A binding site that intersperses arginine, lysine and aspartate with leucine, alanine and glycine poses a mixed chemical problem: charged groups need polar partners once shielded from water, while apolar surfaces need close packing. Here the site belonged to a pentapeptide repeat-containing protein from a Gammaproteobacteria bacterium, and the binder was an antibody Fv. No design was made or assayed, and all structures and binding effects were computed.

Target sequence: MIVIYDKKGFNPLLTLEGDTLSGRDLRGAQLQEANLVQVDLSKADLSGADLSHADLRLANLRGARLDGCNLSHADLGGADLSQASLLQARLGGANLSDAQYEATALSAAILQQESTIALDALQKNPDGGKP

Starting Fv: VH: DVQLQESGPSLVKPSQTLSLTCSVTGDSITSSSWSWIRKFPGNRLEYMGYVSIFGKPFYNPSLKSRISITRDTSKNQYYLDLNSVTTEDTATYYCANGYDEYWGQGTLVTVSA VL: DIVLTQSPATLSVTPGNSVSLSCRASQSVNDNLHWYQQKSHESPRLLIKYASELVSGIPSRFSGSGSGTDFTLSINSVETEDFGMYFCQQIQGQPYTFGGGTKLEIK

The two are predicted to dock like this:
């Protein structure tokens, strides 16, 4: 059983059976302020989820689907977003320092009005967040 | 095994609301996400939207403002409402689970004056 | 929207021969591609999920391959029950989309 707490550690936000979030259907999940540090979310479907203010540092988001999700003010420092989909994701105020991603995925988010941080990350890493 | 069955009217007049029910057996409505898909004359399939395991809907932008997908956990059913229909909404409507592994039998809805 | 282009539109085959059906995506869908069969007056039946995973209960003469933008459904030694429509679907990016279909018919 997996329980995801908020980053203060007081509240369970998500409880699921099984031992991994990899590949899971998490569409529309309410994960505001979640502690997801180093969590394996590879190939998970988080489309439409609210991840605002979440701590996603060093999370494995390889191949994850994040379309339409709210990542405003999320900390994605060092996260692996390789092969992830970010169409219309909100990234305003998000930290993408040292994250891995494809430029095309981030450009799909940059078309959002509040994707200023995504533009800055693209300018710093024109080939995506290659290591 | 999960089984899905569509129900609702087979004929709807233009400008009315098309309302369909999907009855789910063999699984709880809250343990999966649930989709509506339609097939037009000429074999074109369109993904209309879904309601997630958390009850949050997603709608195809092509149907924005006209579509509503809801569920009733006490009846183990979920619903499609499509407002302001035209003859172009004539199609076979399917309900399906998750990532569309199990489908209902489909129901033909004709929109005609 | 991610466009899926299926080819050929119609494929005529003598039972016992093998065929391959193509699905091409306008952008990468990784392995998030499903294959369906639909016979007349029936609902779609899932054959292959995630590009290559054969669904339980589907005959082993069906197989899927590919990733990214180019995908193939193969039917080894077509049987008379296999005639009908075949659709691919991508579940990588919303809105999810279907290909236009390939009709498999008797030669």
């Amino acid at each position: 059983m997996i329980v995801i707490y908020d980053k203060k550690g007081f509240n369970p936000l998500l409880t699921l059976e099984g031992d991994t979030l990899s590949g899971r259907d998490l569409r529309g999940a309410q994960l505001q302020e979640a502690n997801l540090v180093q969590v394996d979310l590879s190939k998970a479907d988080l489309s439409g989820a609210d991840l605002s203010h979440a701590d996603l540092r060093l999370a494995n988001l390889r191949g994850a689907r994040l379309d339409g999700c709210n990542l405003s003010h999320a900390d994605l420092g060092g996260a692996d977003l390789s092969q992830a989909s970010l169409l219309q994701a909100r990234l305003g105020g998000a930290n993408l320092s040292d994250a891995q991603y494809e430029a095309t995925a981030l450009s799909a988010a940059i078309l959002q009005q509040e994707s200023t941080i995504a533009l800055d990350a693209l300018q710093k890493n024109p080939d995506g967040g290659k290591p | 095994d999960v089984q899905l069955q569509e129900s609702g009217p087979s004929l709807v007049k233009p400008s009315q609301t098309l309302s369909l029910t999907c009855s789910v057996t063999g699984d709880s409505i809250t343990s999966s996400s649930w989709s509506w898909i339609r097939k037009f004359p000429g074999n074109r399939l369109e993904y209309m939207g879904y309601v997630s395991i958390f009850g949050k809907p997603f709608y195809n932008p092509s149907l924005k403002s006209r579509i509503s997908i809801t569920r009733d956990t006490s009846k183990n059913q979920y619903y499609l409402d499509l407002n302001s229909v035209t003859t172009e909404d004539t199609a076979t409507y399917y309900c399906a689970n998750g990532y569309d592994e199990y489908w209902g039998q489909g129901t033909l809805v004709t929109v005609s004056a | 929207d991610i466009v899926l282009t299926q080819s050929p539109a119609t494929l005529s085959v003598t039972p016992g021969n093998s065929v391959s059906l193509s699905c091409r995506a306008s952008q990468s869908v990784n392995d998030n591609l499903h294959w369906y069969q639909q016979k007349s007056h029936e609902s779609p039946r899932l054959l292959i999920k995630y590009a290559s995973e054969l669904v339980s209960g589907i005959p082993s003469r069906f197989s899927g391959s590919g990733s990214g933008t180019d995908f193939t459904l193969s039917i080894n030694s077509v049987e008379t029950e296999d005639f009908g429509m075949y659709f691919c679907q991508q579940i990588q990016g919303q809105p999810y989309t279907f290909g236009g279909g390939t009709k498999l018919e008797i030669k």

Numbering ran sequentially along each chain, without an antibody numbering scheme, and residues lacking a chain label are the target's. Initially, the heavy chain gathered around Arg27, while the light chain reached Lys43, Arg65 and Asp67. Each design was built on and compared with the best so far, termed the template.

The first design, heavy-chain p.Ile53Tyr with light-chain p.Ile91Leu/p.Gln92Arg, gave a large predicted loss of affinity. No reliable pose emerged. Light-chain Gln92 in CDR-L3 had lain near target Arg65, so an arginine there may have been repelled, although the mutations were not separated.

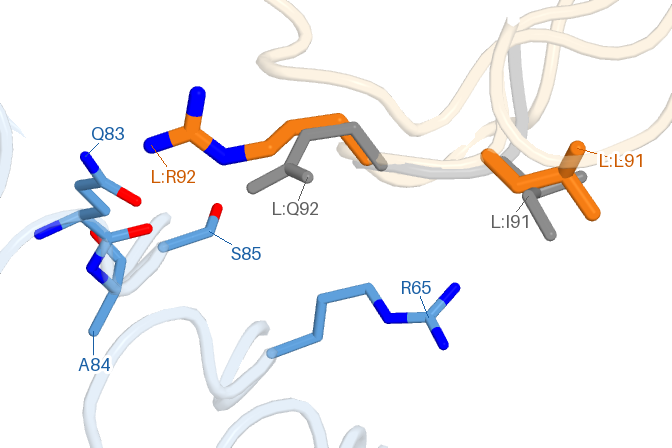
Light-chain p.Ile91Leu/p.Gln92Arg laid onto the template pose near target Arg65 and Ser85, with old side chains gray, new ones orange and target residues blue. These views use one predicted model apiece and draw its polar contacts as dashes; only those that persist from model to model count as bonds in the text.

One would expect heavy-chain p.Tyr50Leu with light-chain p.Gly93Ser to bind more tightly than the template. Light-chain Ser93 hydrogen-bonded to target Asp67, which glycine had only grazed, plausibly because a hydroxyl suits a carboxylate. In CDR-H2, heavy-chain Leu50 still rested against Arg27, and heavy-chain Phe58 gained contact with Arg27 and Gly48. This design became the template.

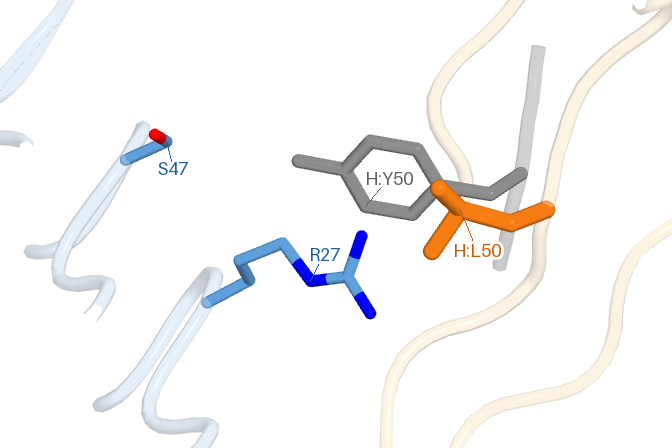
Heavy-chain p.Tyr50Leu beside target Arg27 and Ser47.

Heavy-chain p.Leu50Ala/p.Ile53Asp with light-chain p.Gln92Ala was predicted to be strongly affinity-reducing. The complex could not be modelled with confidence. Heavy-chain Ala50 may have been too short to support Arg27, and heavy-chain Asp53 may have brought negative charge too near Asp25.

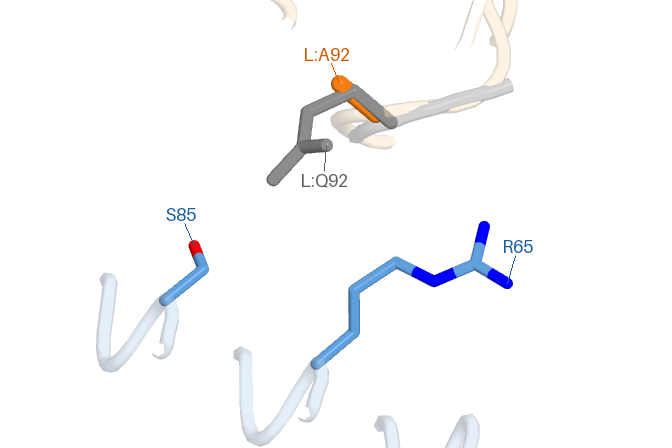
Light-chain p.Gln92Ala laid onto the template pose near target Arg65 and Ser85.

Heavy-chain p.Lys56Arg/p.Tyr99Ala seemed, by computation, to hurt binding severely. Again the pose was uncertain. Heavy-chain Tyr99 in CDR-H3 had covered Asp25, Arg27 and Asp45 and hydrogen-bonded to the last. Losing its ring and hydroxyl was a likelier cause than the charge-preserving substitution beside Gly28.

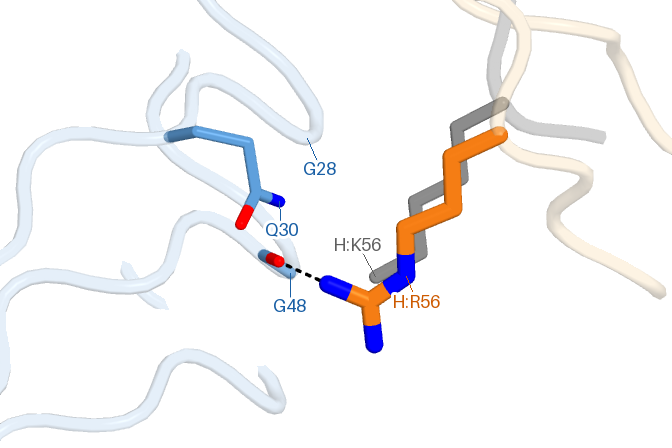
Heavy-chain p.Lys56Arg with target Gly28, Gln30 and Gly48.

Grafting heavy-chain p.Leu50Tyr and light-chain p.Ile91Asn/p.Gln92Phe onto the template improved its predicted grip. Light-chain Asn91 kept the backbone hydrogen bond to Arg65 and added one through its side chain, which isoleucine could not do. Light-chain Phe92 lay against Arg65 and Ser85, which glutamine had scarcely reached. The restored heavy-chain Tyr50 met Arg27, while heavy-chain Phe58 lost its contacts. All three mutations were carried forward.

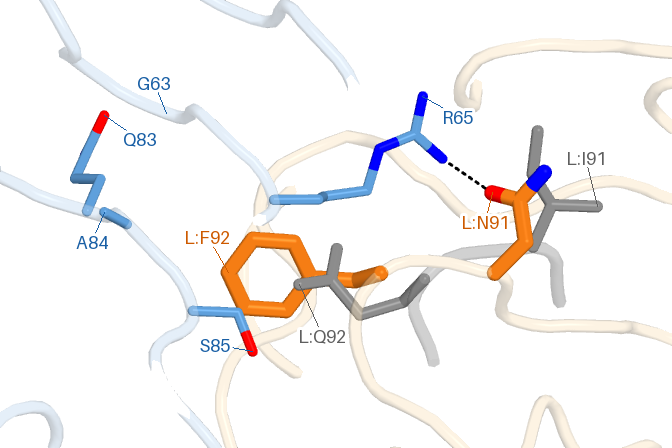
Light-chain p.Ile91Asn/p.Gln92Phe near target Arg65, Ala84 and Ser85.

Heavy-chain p.Ile53Lys with light-chain p.Asn32Tyr yielded a predicted gain in affinity. In CDR-L1, asparagine had only brushed Arg65, whereas light-chain Tyr32 lay against Lys43 and Arg65 and hydrogen-bonded to the backbone of Lys43 and Gly63. Aromatic rings generally pair well with long cationic side chains. Heavy-chain Lys53 bonded to the Asp25 backbone, and light-chain Phe92 exchanged Arg65 for Ala84. Either mutation could have helped, and both were kept.

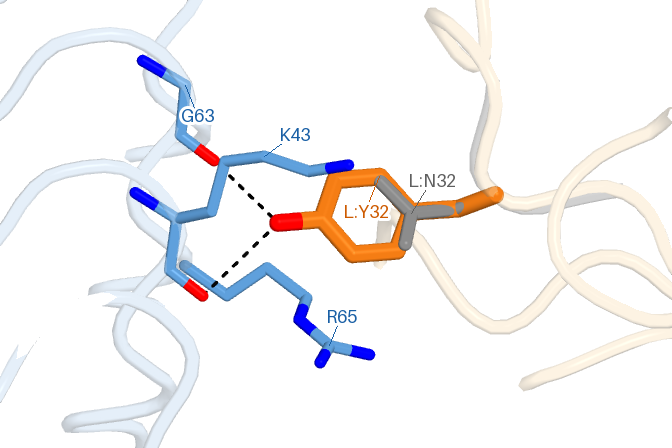
Light-chain p.Asn32Tyr with target Lys43, Gly63 and Arg65.

Heavy-chain p.Lys53His with light-chain p.Ser93Tyr/p.Gln94His would be expected to bind far more weakly. Light-chain Tyr93 touched Leu87 but gave up the serine's bond to Asp67, and heavy-chain His53 leaned on Asp25 without bonding to it. Light-chain His94 retained only the backbone bond to Asp67. The lost polar contacts may have outweighed the new packing.

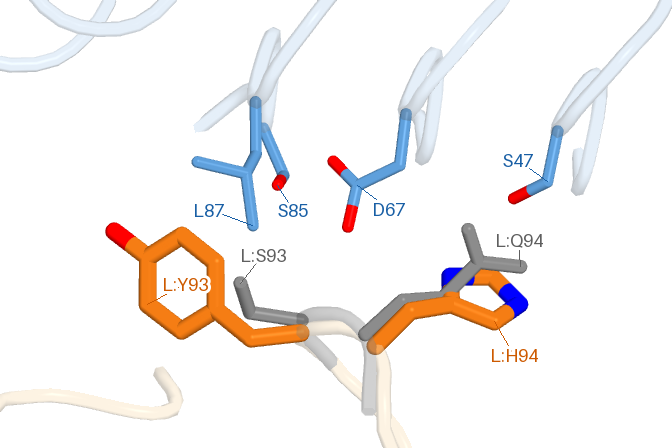
Light-chain p.Ser93Tyr/p.Gln94His near target Asp67 and Leu87.

The prediction classed light-chain p.Tyr32Asn/p.Phe92Gln/p.Gln94Arg as affinity-reducing. Reverting both aromatic residues removed the bonds to Lys43 and Gly63 and the close fit against Ala84 and Ser85. Light-chain Arg94 reached Ser47 and the Asp67 backbone but formed no salt bridge, apparently too little compensation.

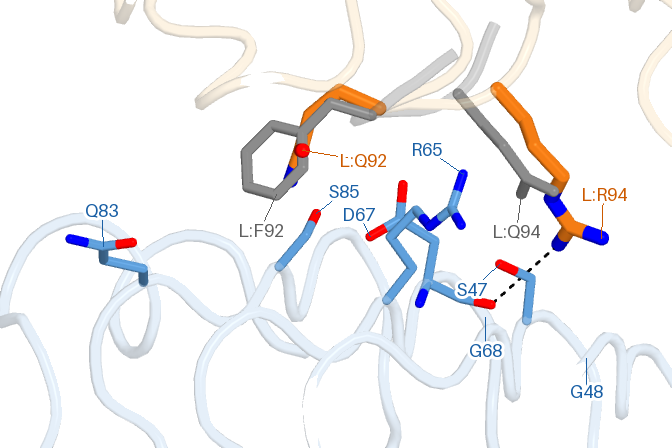
Light-chain p.Phe92Gln/p.Gln94Arg near target Ser47, Asp67 and Ser85.

Heavy-chain p.Tyr50Asp with light-chain p.Gln94Lys appeared to harm modelled binding greatly. Heavy-chain Asp50 replaced ring packing with a salt bridge to Arg27, but light-chain Lys94 placed a positive charge near that same arginine. Repulsion, the cost of desolvating a carboxylate, or both may have overwhelmed the new ion pair.

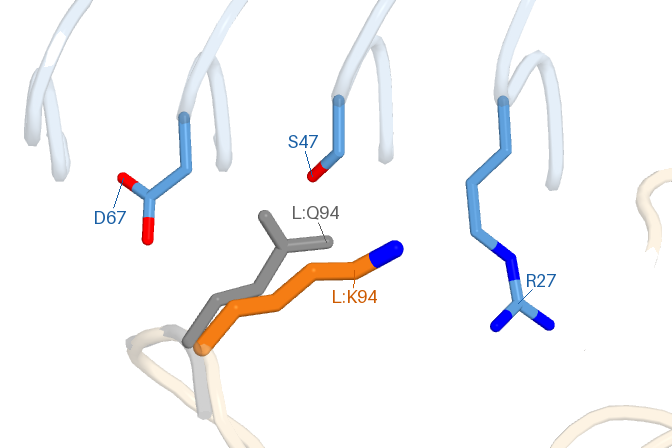
Light-chain p.Gln94Lys with target Arg27, Ser47 and Asp67.

Adding heavy-chain p.Lys56Val/p.Pro57Thr and light-chain p.Gln94His tightened the template's predicted hold. Light-chain His94 preserved the glutamine's contacts with Asp67 and added a side-chain hydrogen bond. That bond had been absent when histidine accompanied light-chain Tyr93, suggesting a dependence on its neighbour. Heavy-chain Val56 still touched Gly28, and heavy-chain Thr57, like proline, made no lasting contact. Despite losing heavy-chain bonds to the Gly48 and Asp25 backbones, this design became the template.

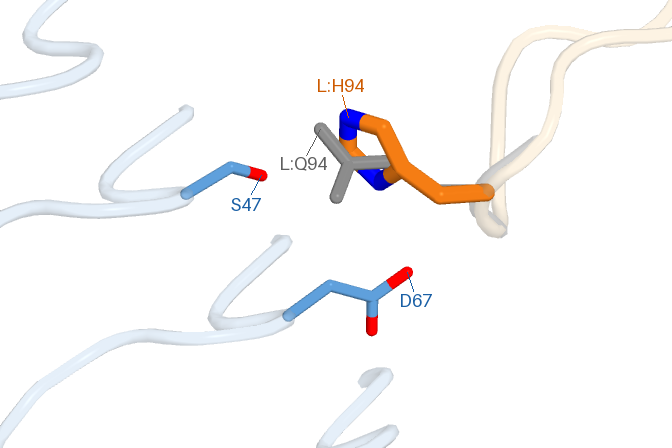
Light-chain p.Gln94His beside target Ser47 and Asp67.

For heavy-chain p.Ser52Gly with light-chain p.Tyr32Trp/p.Tyr50Leu, predicted affinity fell. Heavy-chain Gly52 lost the serine's packing and hydrogen bond at Arg27. Light-chain Trp32 still covered Lys43 and Arg65 but lacked the tyrosine's bonds to the target backbone, suggesting that a ring alone was insufficient. Light-chain Asn91 also lost its side-chain bond, while light-chain Leu50 in CDR-L2 gave up only marginal contacts.

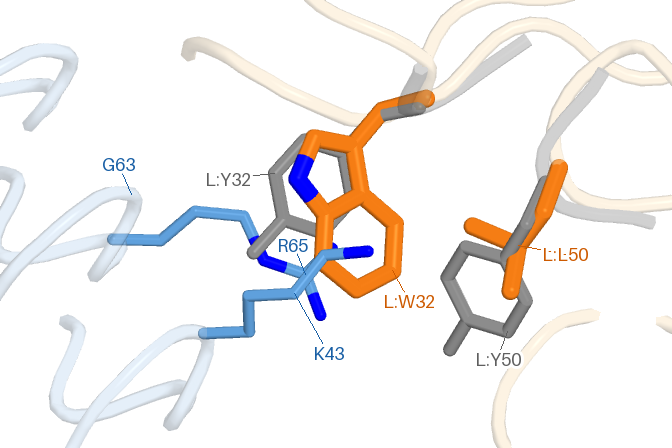
Light-chain p.Tyr32Trp/p.Tyr50Leu near target Lys43, Gly63 and Arg65.

One would expect much weaker binding from heavy-chain p.Tyr99Arg with light-chain p.Tyr32Ser/p.Tyr96Phe. Heavy-chain Arg99 bonded to the Gly23 backbone but abandoned Asp45 and sat close to Arg27 and Arg65, probably repelling both. Light-chain Ser32 hardly reached Arg65, and light-chain Phe96 lacked the hydroxyl that had bonded to Arg27.

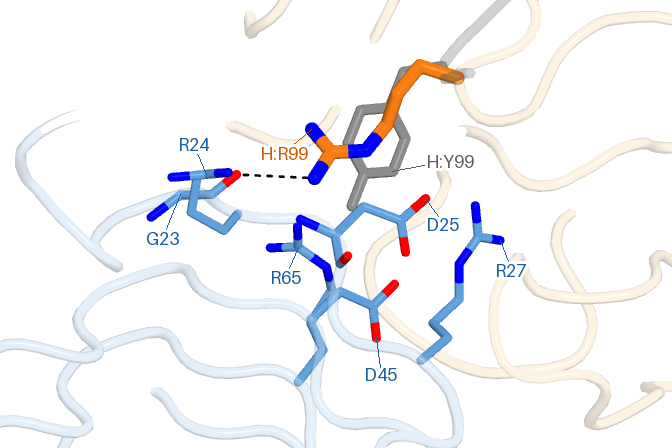
Heavy-chain p.Tyr99Arg among target Asp25, Arg27, Asp45 and Arg65.

Heavy-chain p.Phe54Arg with light-chain p.Phe92Leu was markedly affinity-reducing in the model. Heavy-chain Phe54 had covered the apolar patch of Leu14, Leu26, Gly28 and Ala29. Arginine bonded to the Asp25 backbone but left Leu14 and Gly28, and its charge presumably suited this surface poorly. Light-chain Leu92 lost Ala84, and hydrogen bonds to Arg27 and Asp67 disappeared elsewhere.

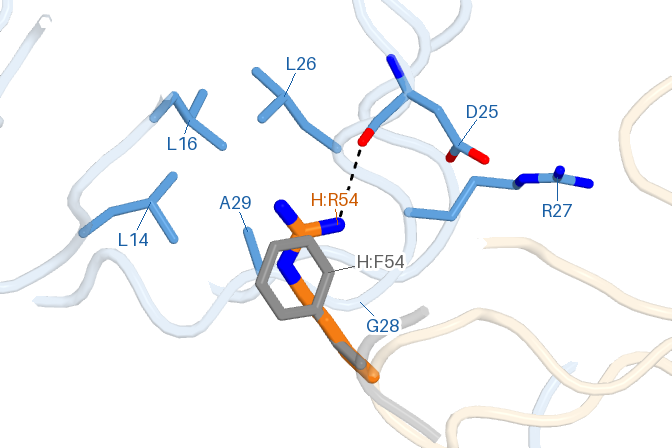
Heavy-chain p.Phe54Arg near target Leu14, Leu26 and Ala29.

Heavy-chain p.Tyr50Phe with light-chain p.Tyr50Leu/p.Tyr96Ile seemed to impair predicted binding. Heavy-chain Phe50 remained against Arg27, and light-chain position 50 stayed peripheral. Light-chain Ile96, however, no longer engaged the target, making its lost bond to Arg27 the likeliest explanation. New contacts from heavy-chain Phe58 to Asp67 and Gly68 evidently did not compensate.

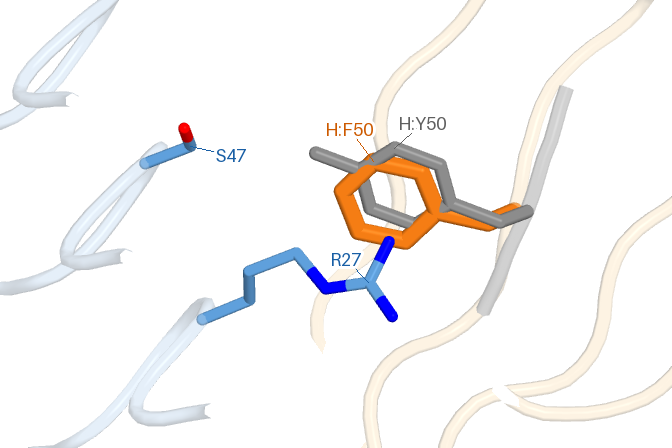
Heavy-chain p.Tyr50Phe beside target Arg27 and Ser47.

Introducing heavy-chain p.Ser52Asn/p.Gly98Pro and light-chain p.Phe92Met greatly loosened the modelled grip. Heavy-chain Gly98 had hydrogen-bonded to Arg27 through its backbone, whereas proline, which constrains the loop and lacks an amide hydrogen, made no stable contact. Heavy-chain Asn52 kept its bond to the Arg27 backbone but lost the packing, and light-chain Met92 touched Ser85 without reaching Ala84.

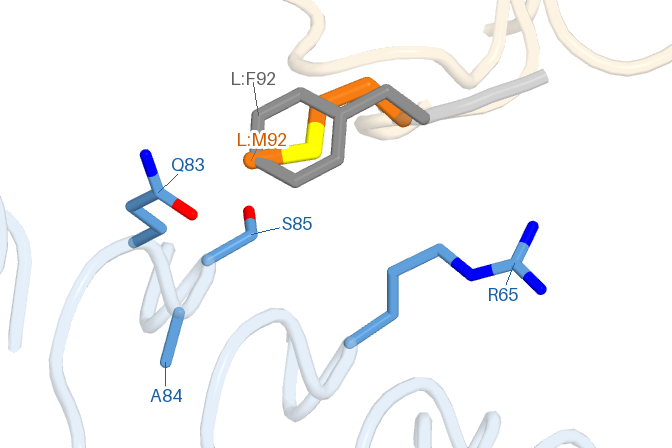
Light-chain p.Phe92Met near target Ala84 and Ser85.

The best design overall was therefore the tenth, which carried heavy-chain p.Ile53Lys/p.Lys56Val/p.Pro57Thr and light-chain p.Asn32Tyr/p.Ile91Asn/p.Gln92Phe/p.Gly93Ser/p.Gln94His. Its interface was modelled confidently, and it was predicted to bind far better than the starting Fv.

Final Fv: VH: DVQLQESGPSLVKPSQTLSLTCSVTGDSITSSSWSWIRKFPGNRLEYMGYVSKFGVTFYNPSLKSRISITRDTSKNQYYLDLNSVTTEDTATYYCANGYDEYWGQGTLVTVSA VL: DIVLTQSPATLSVTPGNSVSLSCRASQSVNDYLHWYQQKSHESPRLLIKYASELVSGIPSRFSGSGSGTDFTLSINSVETEDFGMYFCQQNFSHPYTFGGGTKLEIK

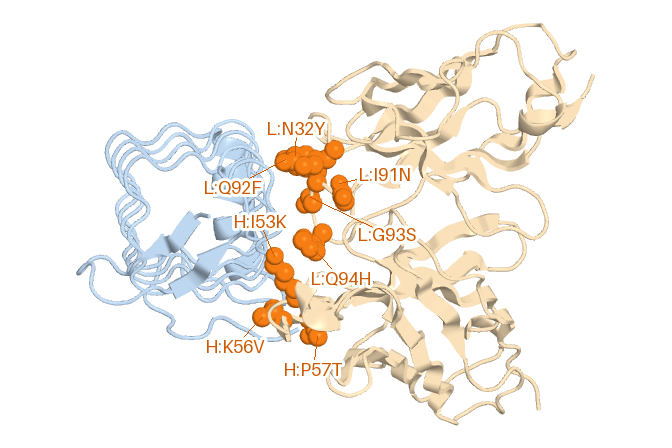
The final complex, with the target pale blue, the binder pale orange and side chains differing from the start shown as orange spheres.

Although no mutation was examined alone, the predictions favored meeting this target's charges mainly with aromatic rings and neutral hydrogen-bonding groups. Around Arg27, they favored small polar serines at heavy-chain positions 33 and 52, a bulky uncharged residue at heavy-chain 50, glycine at heavy-chain 98, and tyrosines at heavy-chain 99 and light-chain 96. The apolar patch around Leu14 and Leu26 was best served by heavy-chain Phe54. In the light chain, the favored partners were Asp31 and Tyr32 for target Lys43, Tyr32 and Asn91 for target Arg65, Phe92 for target Ala84 and Ser85, and Ser93 with His94 for target Asp67. The predictions disfavored designs that placed positive charge near either arginine or on the apolar patch, stripped the contacting tyrosines of their hydroxyls, or put proline at heavy-chain 98.